# Designing a minibinder for a GNAT family N-acetyltransferase

How can a small helical protein cover a surface where oily side chains lie next to positive charges and exposed backbone? Burying the oily parts is favorable, but polar groups that lose their water need new partners. This is the problem posed by a site on a GNAT family N-acetyltransferase from Erysipelotrichaceae. All structures and outcomes here come from computational prediction of the interface, not from measurement.

Target sequence: MEIKEINTSDIQTIFSWKYPTPYQQYDMPSLEVAKEQGYAILDPAKQHVFHTLYREDACVGYFRSYQIGDKTYLGIGLAPSYCGKGIGKEALHEILLYYAKDLRELYLEVDFHNIRAIKCYRECGFLLTQLYQKKTSAQTMRTYLQMRFTF

Starting design, a 91-residue minibinder: MVKAEIKKLVKEIDKLIKKAKKLLAKQKGDEETDEIWDKIEFFQDVLKEIEDDGYSDEEAKEILKVMLKQLKQLLKKLEKKKKDDDDDDVD

Co-folded model of the target and the binder:
């Protein structure tokens, strides 16, 4: 599996992804809506923190890091065709290797009901640290698990 | 043995929730106490959902342990707030 810098073709591919039930919440909005909402992946000044994961000639996912306080968080998305096929663990292993020399700890947030993702993170060595609620853009409260990997 | 640990954790969480509700009921309602009520309701909702969400027993145990830790921290905050309110009422 290879990590590459994100490009315009990758972005179009990512925005075309449609997730099967019950994961439709992970569909990207239209490019127009995402631009209006200021998505970082569409901002040329911020694209440099985004990376793609490739298996041969196929994009299997993308990832980035971001800061909240003194904590570095992982954002990750896998292509729908690779979800539930064990690729999540392989992708996370490569991502952890990518950050290993730069970070002592890496955090993530995952929806409480995304049991598939939570299981995958736990199997890769992420440990649950907190649970809490956050308000979504749709003004609904969602429950999140904060998980941490220690290098 | 994991199911027995889960039952023990649930019992302890229930006990601490009841204690938190008692402490909270003795305080004047304000924005902070409303937030604490919301956190208690959140913990109760998680407790109800954990059996239905398809978690393994090991995953359920991990979630309950973290919830217990957070609930204990909340109780410490409530005990401090009660002490401060009592001091203000006396003075």
């Amino acid at each position: 599996m290879e990590i590459k810098e994100i490009n315009t073709s990758d972005i179009q591919t990512i925005f075309s992804w449609k997730y099967p039930t019950p994961y439709q919440q992970y569909d990207m909005p239209s490019l127009e809506v995402a631009k209006e909402q200021g998505y970082a992946i569409l901002d040329p000044a911020k694209q440099h923190v985004f990376h793609t994961l490739y298996r041969e000639d196929a994009c299997v996912g993308y990832f980035r890091s971001y800061q909240i306080g003194d904590k570095t968080y992982l954002g990750i998305g896998l292509a729908p065709s690779y979800c539930g096929k064990g690729i999540g663990k392989e992708a996370l292993h490569e991502i952890l290797l990518y950050y290993a020399k730069d970070l002592r700890e890496l955090y993530l947030e995952v929806d409480f009901h995304n049991i598939r993702a939570i299981k995958c993170y736990r199997e890769c060595g992420f440990l649950l640290t907190q649970l809490y609620q956050k308000k979504t853009s749709a003004q609904t409260m969602r429950t999140y698990l904060q998980m941490r990997f220690t290098f | 043995m994991v199911k027995a640990e889960i039952k023990k954790l649930v019992k302890e969480i229930d006990k601490l929730i009841k204690k938190a509700k008692k402490l909270l009921a003795k305080q004047k309602g304000d924005e902070e106490t409303d937030e604490i009520w919301d956190k208690i309701e959140f913990f109760q909702d998680v407790l109800k959902e954990i059996e239905d969400d398809g978690y393994s027993d090991e995953e359920a145990k991990e979630i309950l342990k973290v919830m217990l830790k957070q609930l204990k921290q909340l109780l410490k905050k409530l005990e401090k707030k009660k002490k401060d309110d009592d001091d203000d009422d006396v003075d």

Residues numbered above 100 belong to the target, and all others to the binder. The site spans a loop (F112, H113), a helix (I115, I118, K119, R122) and strands (L127 to Q133, T143, L145). Each variant is made from, and compared with, the best design so far, called the working design.

## 1. What does E59A do to the starting design?

The variant is predicted to bind worse and is set aside. E59, in binder helix 3, lies against the target's R122, whereas the alanine variant has no reliable bound position. Glutamate's reach and negative charge probably both suit this positive patch, and alanine offers neither.

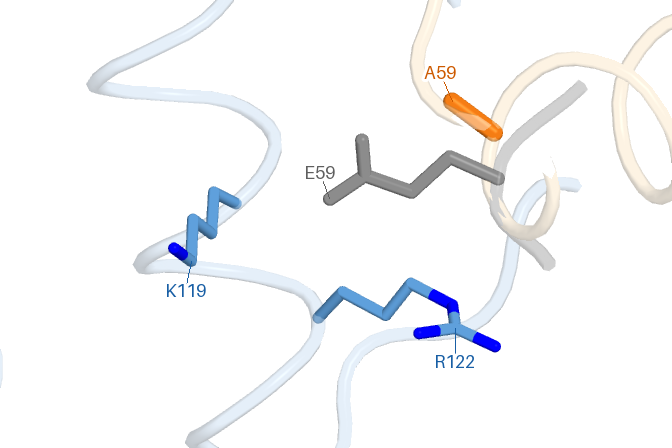
E59A near target K119 and R122, with the variant laid onto the earlier pose (old side chain gray, new one orange, target blue). Throughout, dashed lines are the polar contacts of just the one model drawn; the description keeps to bonds found in a majority of the models.

## 2. How do E32R, F42V and Y55F fare together?

Predicted affinity is far lower, so none is kept. E32, in helix 2, has no steady target contact, but F42 in that helix covers L131, Y132, Q133 and T143. The loop residue Y55 rests on F112, I115 and I118 and hydrogen-bonds to the F112 backbone. A smaller side chain at 42 and a missing hydroxyl at 55 could each explain why the variant's placement becomes uncertain.

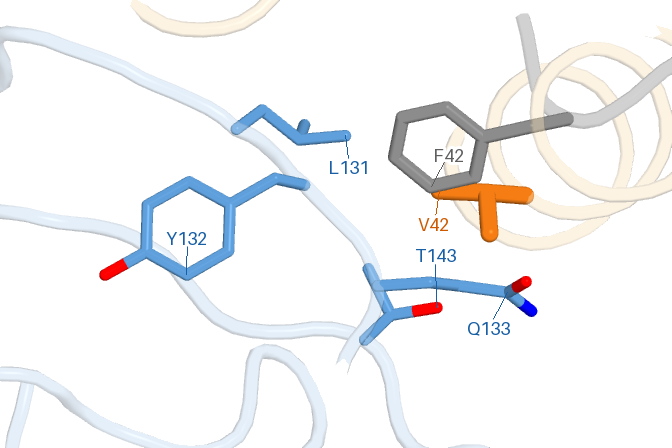
F42V beside target L131, Y132, Q133 and T143.

## 3. What follows from E59K with I63L?

The modelled interaction gets much weaker, and the starting design stays. In helix 3, E59 meets R122 and I63 nestles against F112 and L128; the variant yields no trustworthy complex. Lysine may be repelled by the positive target helix, and leucine's different branching may fit poorly, but their effects cannot be separated.

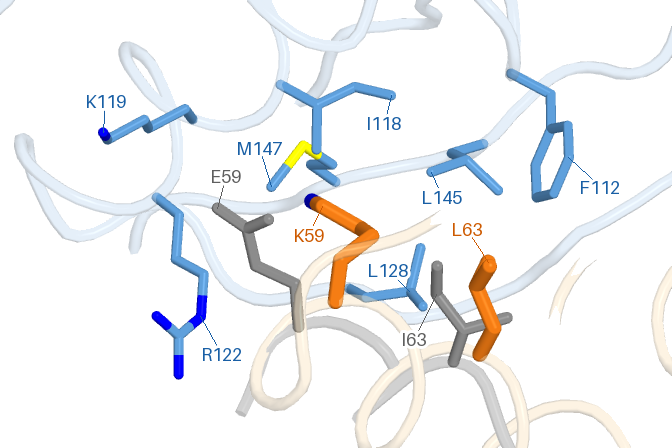
I63L and E59K, laid onto the earlier pose, near target F112, K119, R122 and L128.

## 4. What happens with Y55E and I63F?

This pair is predicted to bind far worse and is dropped. Y55 and I63 both lean on F112, and after the substitutions the binder cannot be placed with confidence. Glutamate would bring a charge to an oily patch, while phenylalanine may crowd the space beside L128.

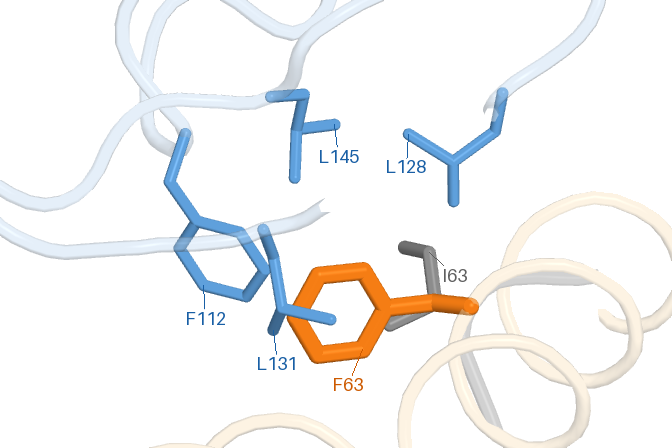
I63F, laid onto the earlier pose, among target F112, L128, L131 and L145.

## 5. Where do F42Q and E62D leave the design?

Predicted affinity is about the same, and the working design stands. Q42 touches only Q133, giving up the ring's broader coverage. In helix 3, D62 keeps E62's salt bridge to R122 but loses its packing and backbone hydrogen bond with L128. Binder E49 gains contact with H113, though the contacts do not fully explain why these losses cost so little.

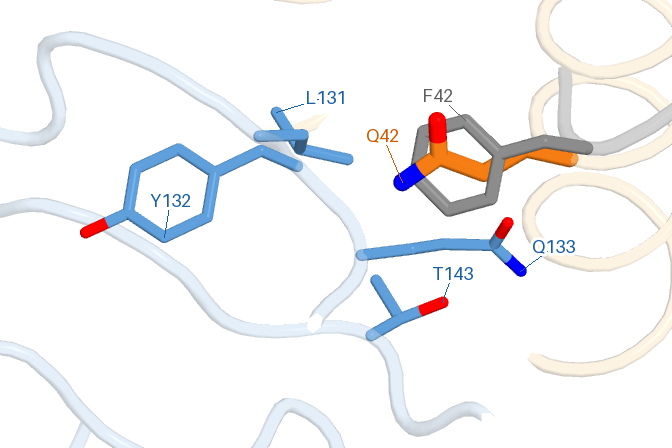
F42Q beside target L131, Y132, Q133 and T143.

## 6. What is the effect of E58D, D88L and D91N?

The modelled interaction gets stronger, and this variant becomes the working design. Position 58, in helix 3, only grazes R122 before and after, and tail positions 88 and 91 never hold a steady target contact. The contacts do not explain the gain, and no single substitution can be credited.

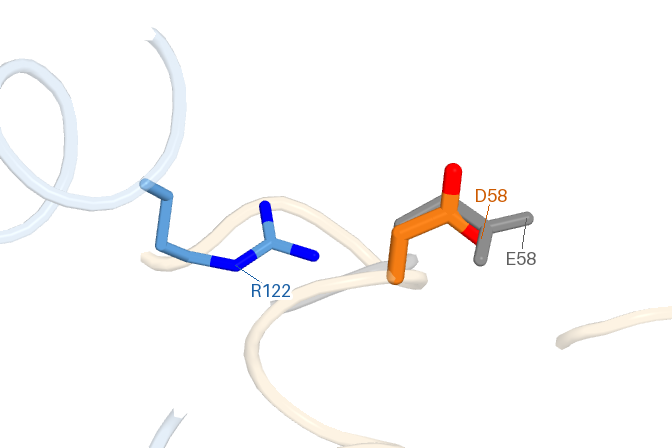
E58D near target R122.

## 7. How does the working design respond to V46G?

It is predicted to bind worse, so valine stays. V46, in helix 2, sits against F112 and L131, while glycine hardly reaches F112. A new hydrogen bond from binder D53 to H113 does not compensate. Glycine probably leaves a gap between the hydrophobic target residues and may also loosen the helix.

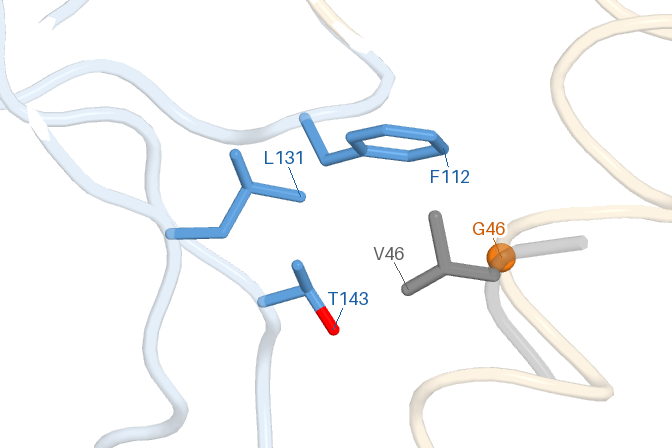
V46G near target F112, L131 and T143.

## 8. What do F42V and Y55F do as a pair?

Predicted affinity falls sharply, and the pair is discarded. F42's spread across the strands and Y55's hold on F112 give way to an uncertain pose. This echoes variant 2 and suggests that E32R is not needed for that loss, though it does not separate the other two substitutions.

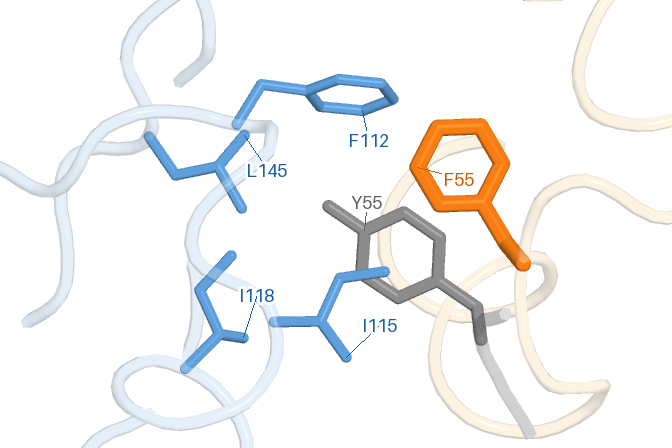
Y55F, laid onto the earlier pose, near target F112, I115, I118 and L145.

## 9. How does E59A fare in the current working design?

Here the modelled interaction gets much weaker, and E59 is retained. Once more, removing the side chain that lies against R122 leaves no dependable pose. The same direction in two backgrounds supports a role for glutamate beside the target's positive helix.

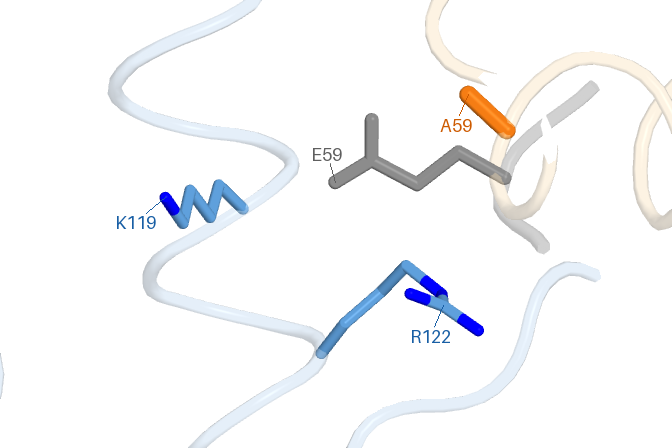
E59A, laid onto the earlier pose, near target K119 and R122.

## 10. What comes of combining F42V and V46G?

The combination is predicted to bind far worse and is not adopted. F42 and V46 lie one helical turn apart and share L131. Shrinking both probably strips too much surface from this face of helix 2, and no convincing bound arrangement remains.

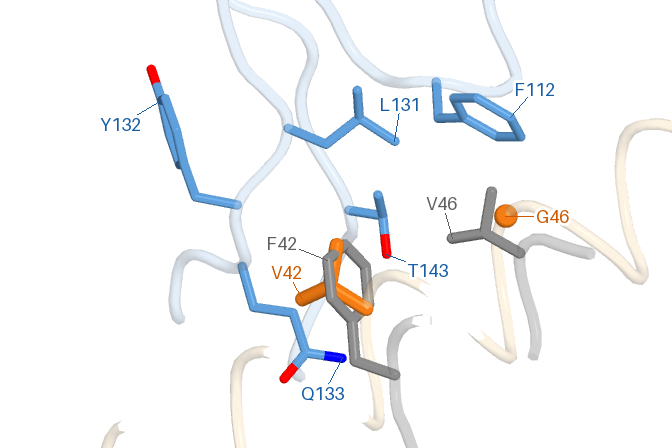
F42V and V46G near target F112, L131, Y132, Q133 and T143.

## 11. What does M67I change?

Predicted affinity is lower, so methionine remains. Both side chains touch L131 from helix 3, leaving the drop unexplained by contacts alone. Isoleucine branches close to the backbone and may adapt less easily than flexible methionine.

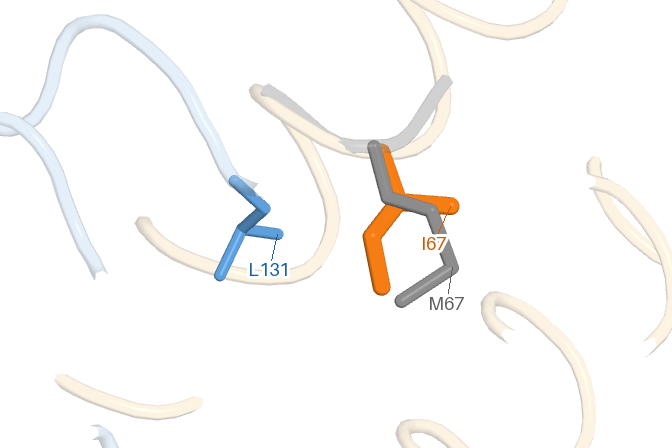
M67I beside target L131.

## 12. How do F42Y and I63V play out?

The modelled interaction gets weaker, and neither is carried forward. The binder adopts a different pose: Y42 meets F112 and L145 instead of F42's strand patch, and V63 meets L127 instead of F112 and L128. Even an added hydroxyl and a slightly shorter side chain can, together, apparently upset the fit.

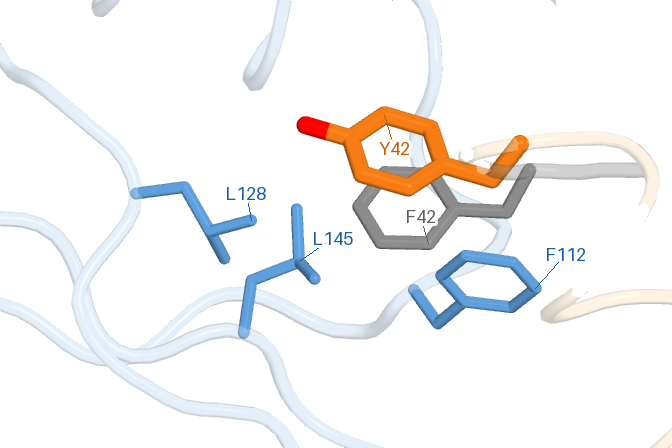
F42Y near target F112, L128 and L145, with the old binder laid onto the new pose.

## 13. What results from F42V with V46A?

The variant is predicted to bind worse and is passed over. V42 keeps L131 and Q133 but loses Y132 and T143, while A46 keeps F112 but loses L131. New packing by binder E49, E62 and Q70 does not make up the difference. Unlike in variant 10, a pose survives, perhaps because alanine preserves some packing and favors a helix more than glycine does.

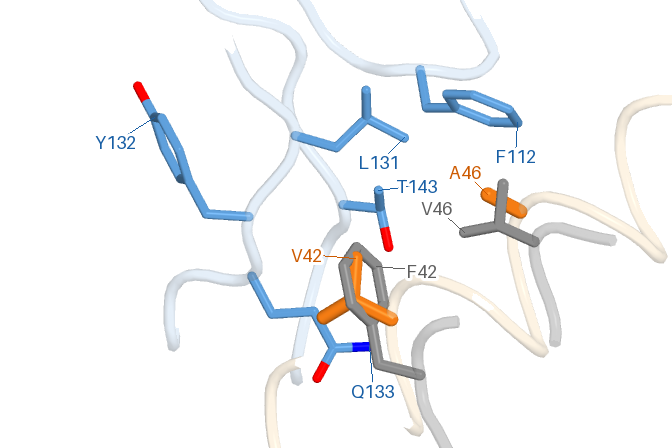
F42V and V46A near target F112, L131, Y132, Q133 and T143.

## 14. What does V46W do?

Predicted affinity drops, and V46 stays. In a changed pose, W46 leaves L131, lies on F112, I115 and I118, and hydrogen-bonds to the F112 backbone. That is the role Y55 plays in the working design. Tryptophan seems too bulky for valine's place, just as glycine seems too small.

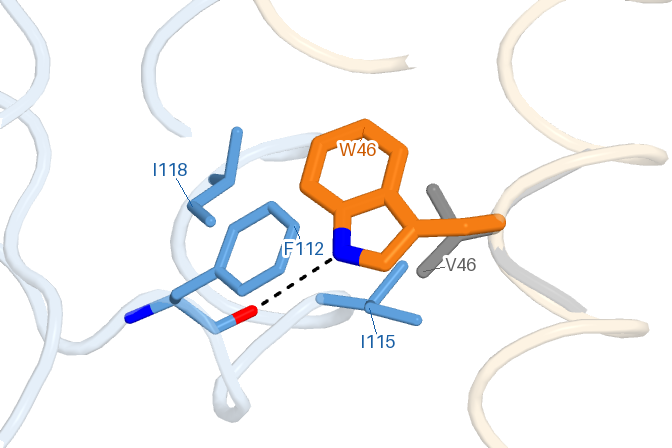
V46W near target F112, I115 and I118, with the old binder laid onto the new pose.

## 15. What is the outcome of F42M?

Predicted affinity is higher, making this the new working design. M42 covers L131, Y132, Q133 and T143 just as F42 does, although binder M67 loses its contact with L131. With the same partners at 42, the gain may come from a long, flexible chain following the strand surface better than a rigid ring.

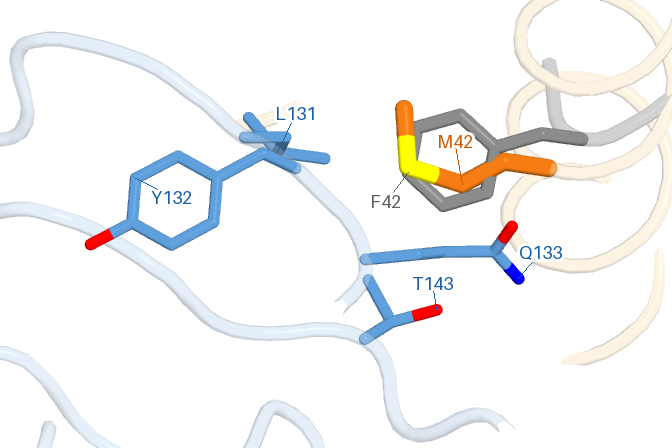
F42M beside target L131, Y132, Q133 and T143.

## 16. How do M42T, E49V and E62L act together?

The modelled interaction gets far weaker, and all three are rejected. T42 loses L131. V49, in helix 2, trades a hydrogen bond to H113 for packing on F112. L62 merely rests on R122, without the salt bridge or the hold on L128.

Binder K39 and D45 gain contacts, but Y55 loses I118 and I63 loses F112. The accumulated loss of packing and polar partners probably matters, with no one substitution singled out.

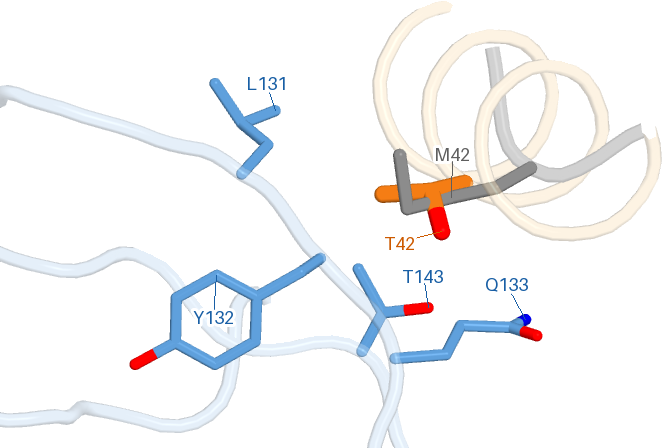
M42T beside target L131, Y132, Q133 and T143.

## 17. What difference does E62Q make?

Predicted affinity is essentially unchanged, so the working design keeps E62. Glutamine gives up the R122 salt bridge but preserves the packing and backbone hydrogen bond with L128. Elsewhere, binder F43 and M67 gain L131 and I63 trades F112 for L145, while E49 loses its bond to H113 and Y55 loses I118. The salt bridge appears dispensable when the other contacts can readjust.

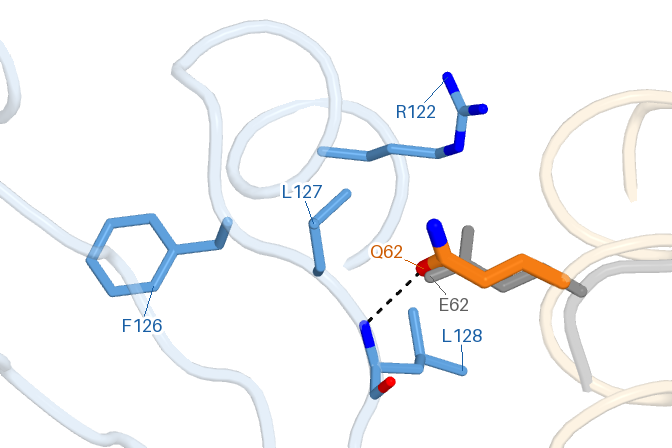
E62Q near target R122, F126, L127 and L128.

## 18. What do I50V and D53L bring?

The variant is predicted to bind better and becomes the working design. Both positions are in helix 2, and 50 only brushes F112 with either side chain. D53 scarcely reaches F112 and I115, whereas L53 settles against F112 and H113. Replacing a charge with a hydrophobic group beside these rings is a plausible source of the gain, although I50V may contribute.

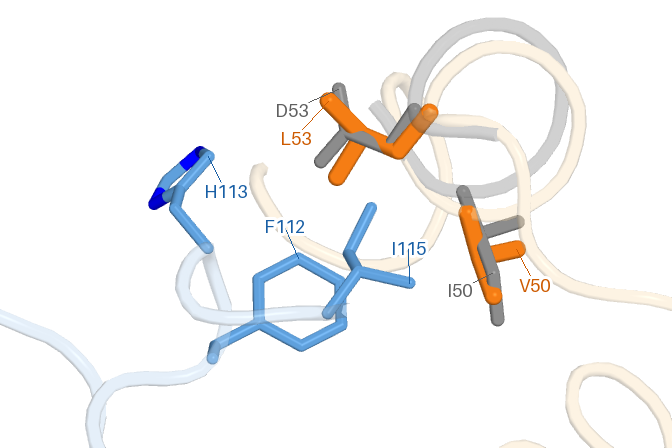
D53L and I50V near target F112, H113 and I115.

## What this target wants from a binder

The best design overall is variant 18, which carries F42M, I50V, D53L, E58D, D88L and D91N. It is predicted to bind far better than the starting design, and its modelled interface is a confident one.

Final sequence: MVKAEIKKLVKEIDKLIKKAKKLLAKQKGDEETDEIWDKIEMFQDVLKEVEDLGYSDDEAKEILKVMLKQLKQLLKKLEKKKKDDDDLDVN

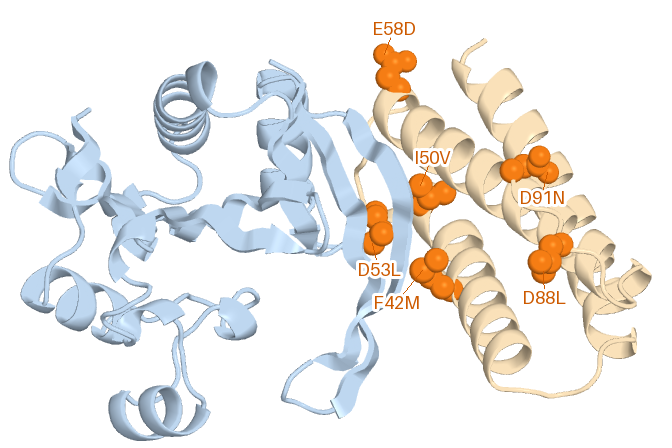
The final complex, with the target pale blue, the binder pale orange and side chains that differ from the start as orange spheres.

The predictions favor well-fitted hydrophobic cover over the target's F112, L128 and L131. Position 42 does best with long, flexible methionine, although glutamine is tolerated alongside E62D. Position 46 suits medium-sized valine, and 67 prefers methionine to isoleucine. L53 and I63 lie against F112, and V66 covers L128, Q130 and L131. Y55 supplies both an aromatic ring and a backbone hydrogen bond, though neither it nor I63 is tested alone.

Around this core, the predictions favor polar partners. E59 lies against K119 and R122 in the final model, forming a salt bridge with K119, and the G54 backbone also hydrogen-bonds to K119. E49 bonds to H113, and Q70 to the L131 backbone. Position 62 accepts glutamate or glutamine, either of which reaches the L128 backbone.

The modelled results argue against alanine at 59, glycine or tryptophan at 46, and shrinking 42 and 46 together. On the less direct evidence of combined substitutions, they also discourage a positive charge at 59, replacing Y55 or I63, and making both 49 and 62 hydrophobic.